The target was L-dopachrome isomerase from the oomycete Pythium oligandrum, possibly just one domain of the protein. Its binding site spanned two helical stretches and their neighbouring loops, with a largely nonpolar patch set among charged residues.

Target sequence: MPYIKVATNLRRASFDADSVLKAFSKSLSDTFDRPEAAVMVQLEFGQDLILSGSTESCACAIMFCSHALSSTCKINTQRNPKTYAALSATMFEQFKIPANRVFLNLDDINENNWDFDGKPVGV

The starting design was a 64-residue minibinder with two helices: SREEEDEEELAYLAEVYEEWAEFYGRAIERGAPAEEIRRHREQGTRATRRLMAHIREMRRRRRN

On the target, one helical stretch ran from Lys26 to Thr31, followed by a loop bearing Asp33. The other carried Arg79 and Lys82, then Ala85, Ala86, Ser88, Ala89 and Phe92, and led into a loop with Lys96, Pro98, Ala99 and Asn100.

Each variant was made from the best design so far, called the parent, and compared with it. All structures and effects described here were computed, and none was measured by experiment.

## Glu7Ala, Arg41Asp and Arg62Lys

For the variant with Glu7Ala, Arg41Asp and Arg62Lys, predicted affinity declined sharply. In the parent, Glu7 on the first helix formed salt bridges with the target's Arg79 and Lys82. On the second helix, Arg41 lay against the target's Phe92 and Lys96, and Arg62 sat near the like-charged Arg79.

The variant could not be placed reliably on the target. Alanine cannot form salt bridges and aspartate has far less reach than arginine, so either may have hurt, but their effects could not be separated.

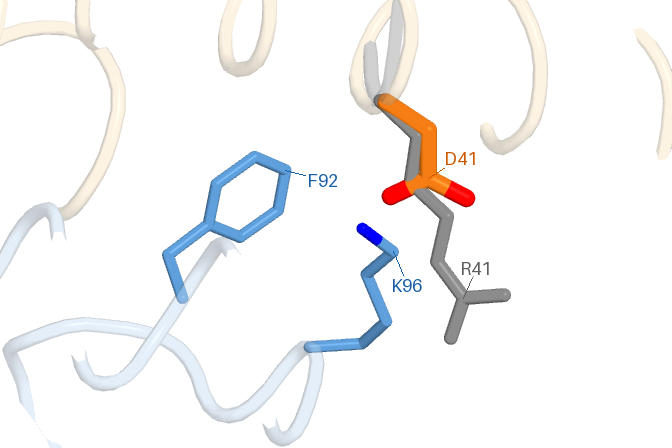
Arg41Asp laid onto the parent's pose near the target's Phe92 and Lys96, with the old side chain gray, the new one orange and target residues blue. Throughout, dashed lines are the polar contacts of just the one model drawn; a bond that most other predictions lack is treated as absent in the text.

## Arg63Ile

Next to the parent, the Arg63Ile variant was predicted to bind about equally well. Arg63, at the end of the second helix, had only grazed the target's Asp33, and isoleucine made no lasting contact. There was apparently little to lose here, and the parent was kept.

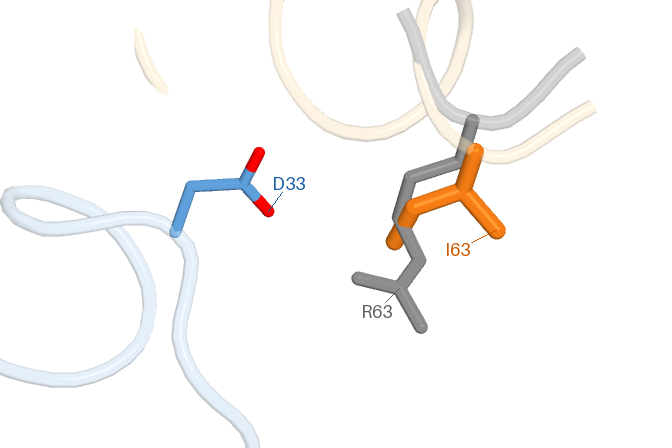
Arg63Ile beside the target's Asp33.

## Met58Leu and Arg63Lys

With Met58Leu and Arg63Lys, modelled binding appeared essentially unaffected. Neither methionine nor leucine at binder position 58 engaged the target consistently. Lys63 formed a salt bridge with the target's Asp33, but an exposed ion pair competes with water and may add little. Neither substitution was kept.

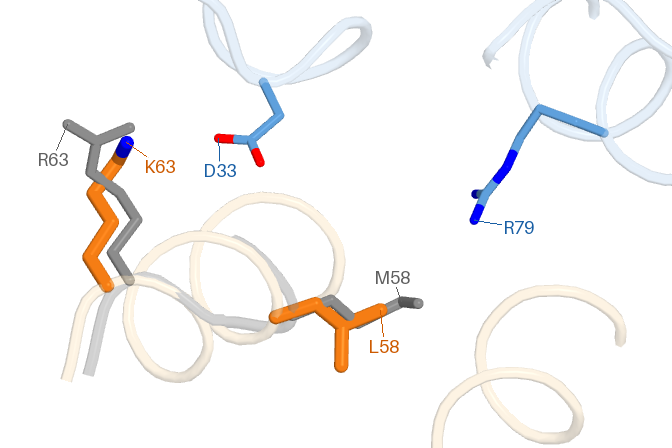
Arg63Lys and Met58Leu with the target's Asp33 and Arg79.

## Glu18Lys, Ile55Leu and Arg63Pro

The variant combining Glu18Lys, Ile55Leu and Arg63Pro showed greatly reduced predicted binding. The parent's Glu18 had rested on the target's Ala85, and its Ile55 on Asp30. A charge reversal, a reshaped hydrophobic side chain and a helix-breaking proline arrived together, and with no dependable model of the complex, the cause remained open.

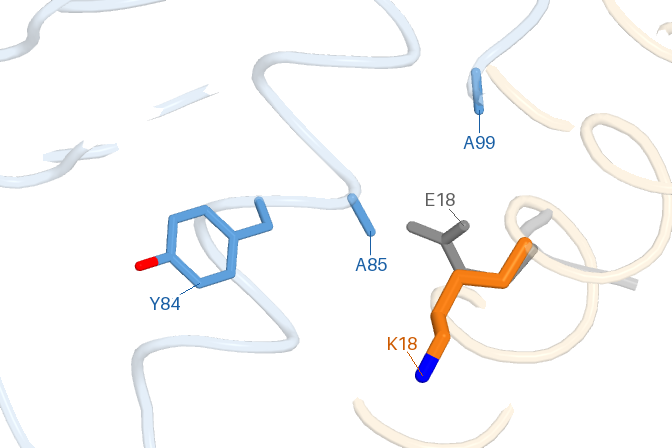
Glu18Lys laid onto the parent's pose near the target's Tyr84, Ala85 and Ala99.

## Arg62Gln

For the Arg62Gln variant, computed affinity held roughly steady. Glutamine removed a positive charge from beside the target's Arg79 and just brushed Asp33 and Lys74. Elsewhere, the binder's Glu7 lost its salt bridge to the target's Lys82, perhaps offsetting any relief from repulsion. The parent stayed.

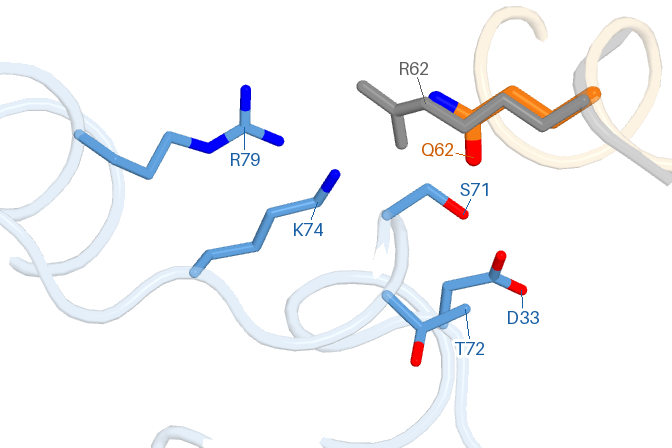
Arg62Gln among the target's Asp33, Ser71, Thr72, Lys74 and Arg79.

## Gly25Val

Compared with the parent, the Gly25Val variant was predicted to bind far worse. Gly25, on the first helix, had lightly touched the target's Pro98 and Asn100, and the valine variant found no convincing placement. Glycine lets a helix approach another surface very closely, so the likely explanation was that a branched side chain had no room beside this loop.

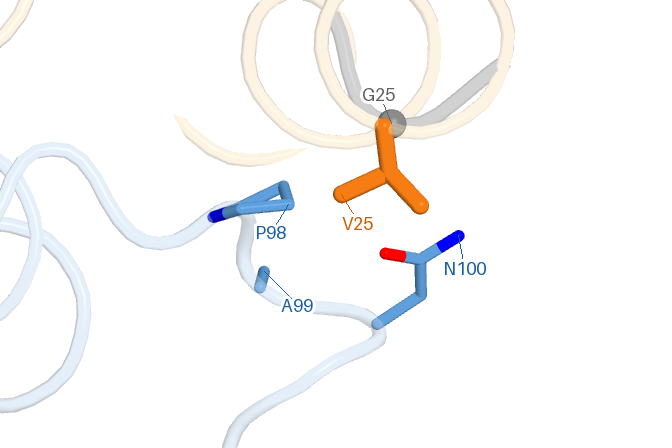
Gly25Val laid onto the parent's pose next to the target's Pro98, Ala99 and Asn100.

## Arg41Trp and Met52Asn

In the presence of Arg41Trp and Met52Asn, predicted binding appeared greatly diminished. The parent's Met52 had reached across both target helices, touching Ser27 and Ala86. Asparagine is shorter and polar, probably a poor match for that space, while tryptophan brought a rigid, bulky ring to the position facing the target's Phe92 and Lys96. The modelled complex was too uncertain to show which mattered.

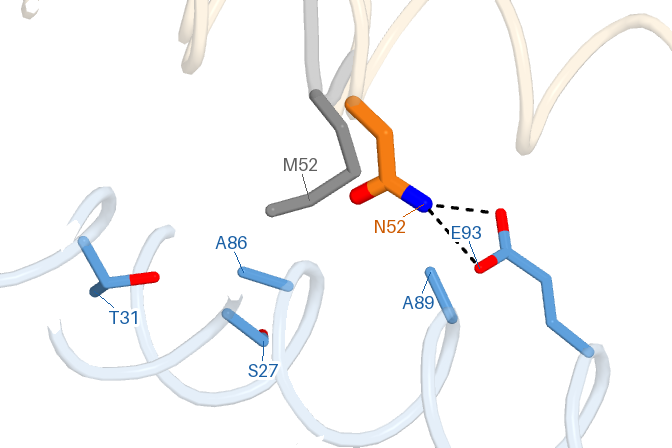
Met52Asn with the target's Ser27, Thr31, Ala86, Ala89 and Glu93.

## Glu18Leu and Thr48Ala

The variant with Glu18Leu and Thr48Ala showed improved predicted binding and became the parent. Leu18 only skimmed the target's Ala85 and Ser88, where glutamate had pressed on Ala85. Ala48 kept threonine's contact with the target's Ala89 and added Glu93.

The surrounding interface shifted too. The binder's Tyr17 and Ala21 gained packing against the target's Phe92, and its Arg49 met Glu93. Tyr17 gave up its contact with Ala85 and its hydrogen bond to the Ala89 backbone, and the binder's Ala14 left the target's Lys82. A smaller residue at 48 may have let the helices settle differently, and leucine removed a charge from beside a nonpolar surface, but neither substitution was tested alone.

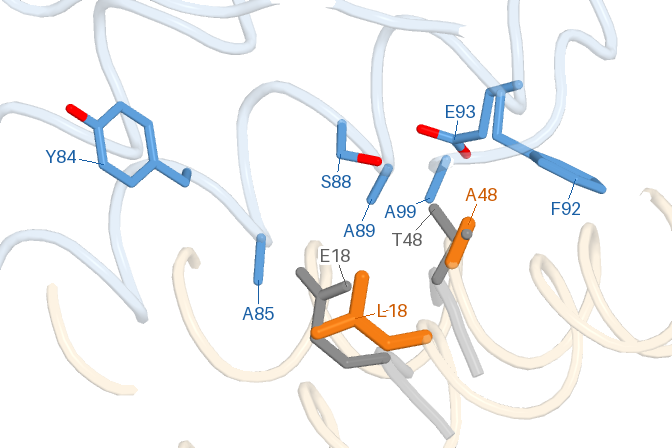
Thr48Ala and Glu18Leu with the target's Tyr84, Ala85, Ser88, Ala89, Phe92, Glu93 and Ala99.

## Ala21His

For the Ala21His variant, predicted affinity fell steeply. Alanine, on the first helix, had simply rested on the target's Phe92. Histidine also packed against Pro98 and Ala99 and hydrogen-bonded to Ser88 and the backbone of Ile97 and Ala99.

Farther away, the binder lost the Arg49 contact with the target's Glu93 and a salt bridge from Arg62 to the target's Asp33. The ring may have been too large to fit without disturbing the rest of the interface. Extra local contacts did not make a better design.

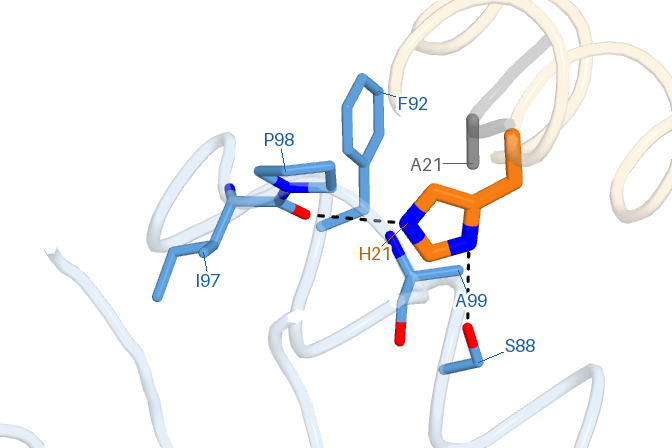
Ala21His among the target's Ser88, Phe92, Ile97, Pro98 and Ala99.

## Tyr17Phe, Ala21Ser and Arg41Ala

Next to the parent, the variant carrying Tyr17Phe, Ala21Ser and Arg41Ala was expected to bind much worse. The parent's Tyr17 had packed on the target's Ser88, Ala89 and Phe92 while hydrogen-bonding to the side chain and backbone of Ser88. Phenylalanine lacks the hydroxyl for those bonds. Serine also added polarity beside the target's Phe92, and alanine removed the long side chain that had reached Lys96. No reliable complex emerged to distinguish these effects.

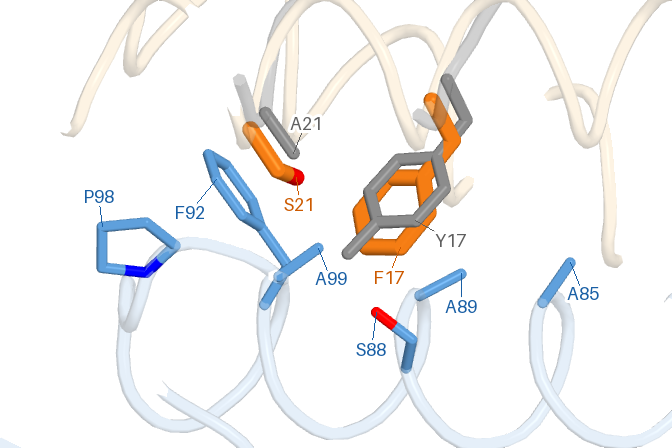
Tyr17Phe and Ala21Ser laid onto the parent's pose near the target's Ala85, Ser88, Ala89, Phe92, Pro98 and Ala99.

## Ala21Ser

With Ala21Ser alone, predicted binding appeared enhanced, and this variant became the parent. Serine preserved the contact with the target's Phe92 and added a hydrogen bond to the Ala99 backbone. It apparently supplied a polar partner for the loop without the bulk of histidine. This also suggested that the previous variant's loss came from Tyr17Phe, Arg41Ala or the combination.

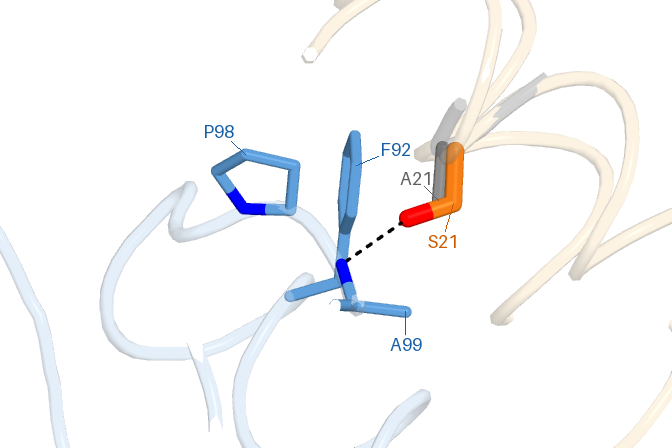
Ala21Ser beside the target's Phe92, Pro98 and Ala99.

## Tyr17Gln, Glu29Asp and Ile55Gly

The variant with Tyr17Gln, Glu29Asp and Ile55Gly showed much weaker predicted binding. It had no trustworthy bound arrangement, and each substitution had altered an existing contact. Glutamine removed the aromatic ring lying on the target's Ala89 and Phe92. Aspartate shortened the side chain that had hydrogen-bonded to the target's Asn100. Glycine removed the packing against the target's Asp30 and may also have loosened the second helix.

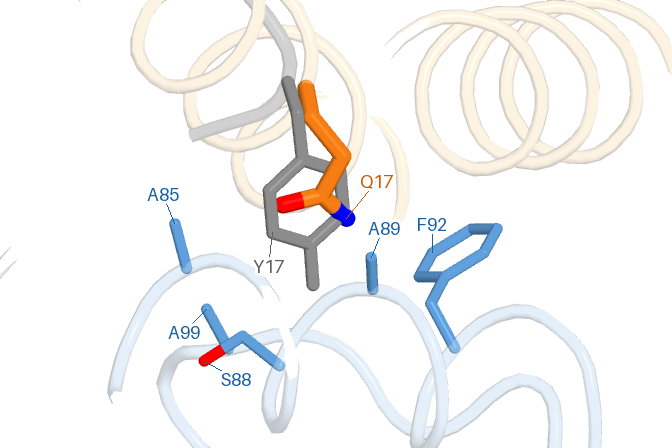
Tyr17Gln with the target's Ala85, Ser88, Ala89, Phe92 and Ala99.

## Leu10Ile, Ala11Asp and Arg41Glu

For the variant with Leu10Ile, Ala11Asp and Arg41Glu, computed affinity improved, and all three were carried forward. Ile10 packed on the target's Lys82 as leucine had. Asp11 turned alanine's glancing contact with that lysine into a salt bridge, and the binder's Glu7 gained packing against it too. The binder's Arg62 lost its salt bridge to the target's Asp33.

Glu41 lay against the target's Lys96, as arginine had, with a more suitable charge but no salt bridge. Better charge matching at these lysines was a plausible explanation, though no single substitution could be credited.

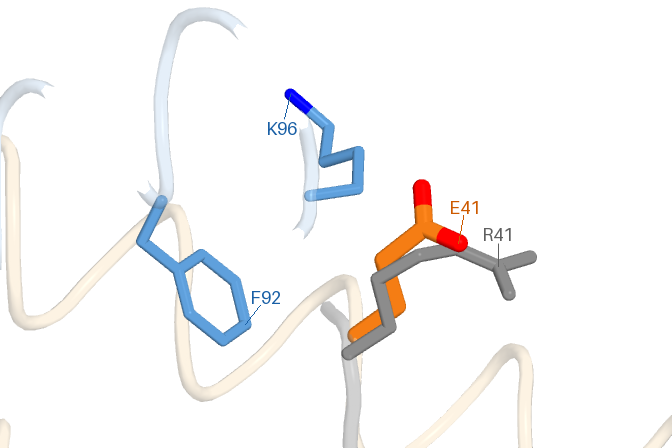
Arg41Glu beside the target's Phe92 and Lys96.

## Ser21Ile and Met52Ile

Relative to the parent, the variant with Ser21Ile and Met52Ile was predicted to bind worse. Ile21 packed on the target's Phe92 and Ala99 but could not make serine's backbone hydrogen bond. Ile52 retained the target's Ala89 but lost Ser27 and Ala86, probably for want of methionine's reach.

The binder's Ile28 gained contact with the target's Pro98, and Arg49 formed a salt bridge with the target's Glu93 as Ala48 drew away from it. Those gains evidently did not compensate.

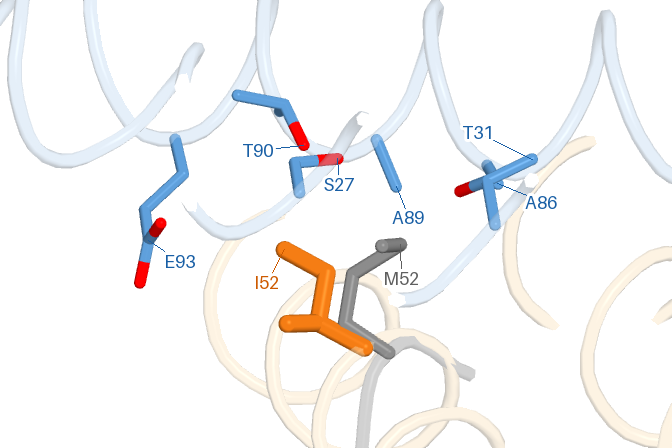
Met52Ile with the target's Ser27, Thr31, Ala86, Ala89, Thr90 and Glu93.

## Tyr24Asp, Thr45Gly and Leu51Phe

In the presence of Tyr24Asp, Thr45Gly and Leu51Phe, modelled binding appeared severely diminished. Tyr24 had packed on the target's Phe92 and Pro98 and hydrogen-bonded to the Lys96 backbone. Aspartate kept only Phe92, putting a charge against a nonpolar ring. Gly45 still grazed Phe92 but lost threonine's faint contact with Lys96.

Phe51 extended leucine's contact with the target's Ala85 to Ala86 and Ala89. The binder's Ile28 also met the target's Pro98, while its Glu7 stopped packing on Lys82. Losing the tyrosine was a likely cost, although crowding by phenylalanine or a glycine-weakened helix could have contributed.

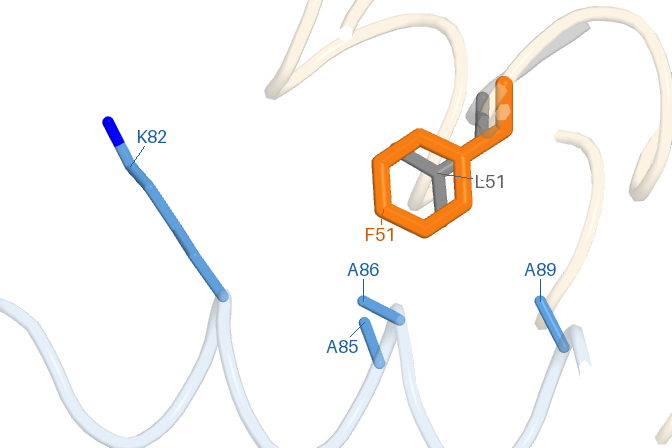
Leu51Phe against the target's Lys82, Ala85, Ala86 and Ala89.

## Glu29Gln, Leu51Val and Arg59His

The variant with Glu29Gln, Leu51Val and Arg59His showed reduced predicted binding. Arg59 had formed salt bridges with the target's Asp30 and Asp33 and hydrogen bonds with Ser29 and the Arg34 backbone. Histidine, shorter and mostly neutral, managed only packing on Asp33 and a hydrogen bond to the Asp30 backbone.

Gln29 lost the hydrogen bond to the target's Asn100, and Val51 left the target's Ala85 and barely reached Ala86. The binder's Met52 also lost the target's Ala89, though its Arg49 gained a salt bridge to Glu93. Any of the substitutions could have contributed to the decline.

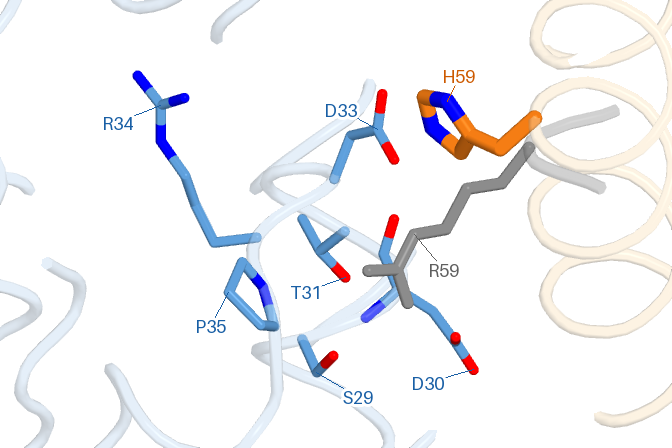
Arg59His with the target's Ser29, Asp30, Thr31, Asp33, Arg34 and Pro35.

## What this target wants from a binder

The best design carried Leu10Ile, Ala11Asp, Glu18Leu, Ala21Ser, Arg41Glu and Thr48Ala. It was predicted to bind far better than the start, with a confidently modelled interface.

Final sequence: SREEEDEEEIDYLAEVYLEWSEFYGRAIERGAPAEEIRRHEEQGTRAARRLMAHIREMRRRRRN

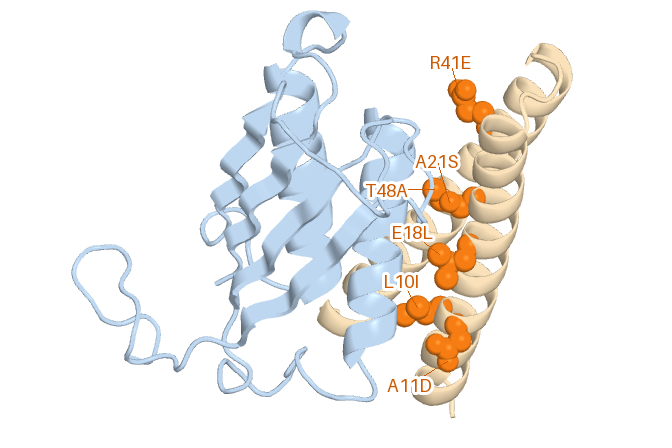
The final complex, with the target pale blue, the binder pale orange and side chains that differ from the start shown as orange spheres.

At the centre, the predictions favored tyrosines at binder positions 17 and 24, whose rings covered the target's Phe92 while they hydrogen-bonded to Ser88 and the Lys96 backbone. Along the target's alanine-rich face, they favored Ala48, Leu51 and the long, flexible Met52, with Leu18 nearby and Ile55 against the target's Asp30.

At the edges, they favored complementary charge: acidic residues at binder positions 7 and 11 facing the target's Arg79 and Lys82, Glu41 near Lys96, and Arg59 across Asp30 and Asp33. The binder's Glu29 supplied a hydrogen bond to the target's Asn100. All these preferences came from grouped substitutions, so they were less certain individually. Binder positions 58, 62 and 63 tolerated conservative changes, and 63 even accepted isoleucine.

The clearest evidence concerned the target's Pro98 to Asn100 loop, where the predictions favored small binder residues: serine at 21, bonding to the backbone, and glycine at 25. They argued against bulk at either position and, more tentatively, against removing the tyrosines or shortening Met52 or Arg59.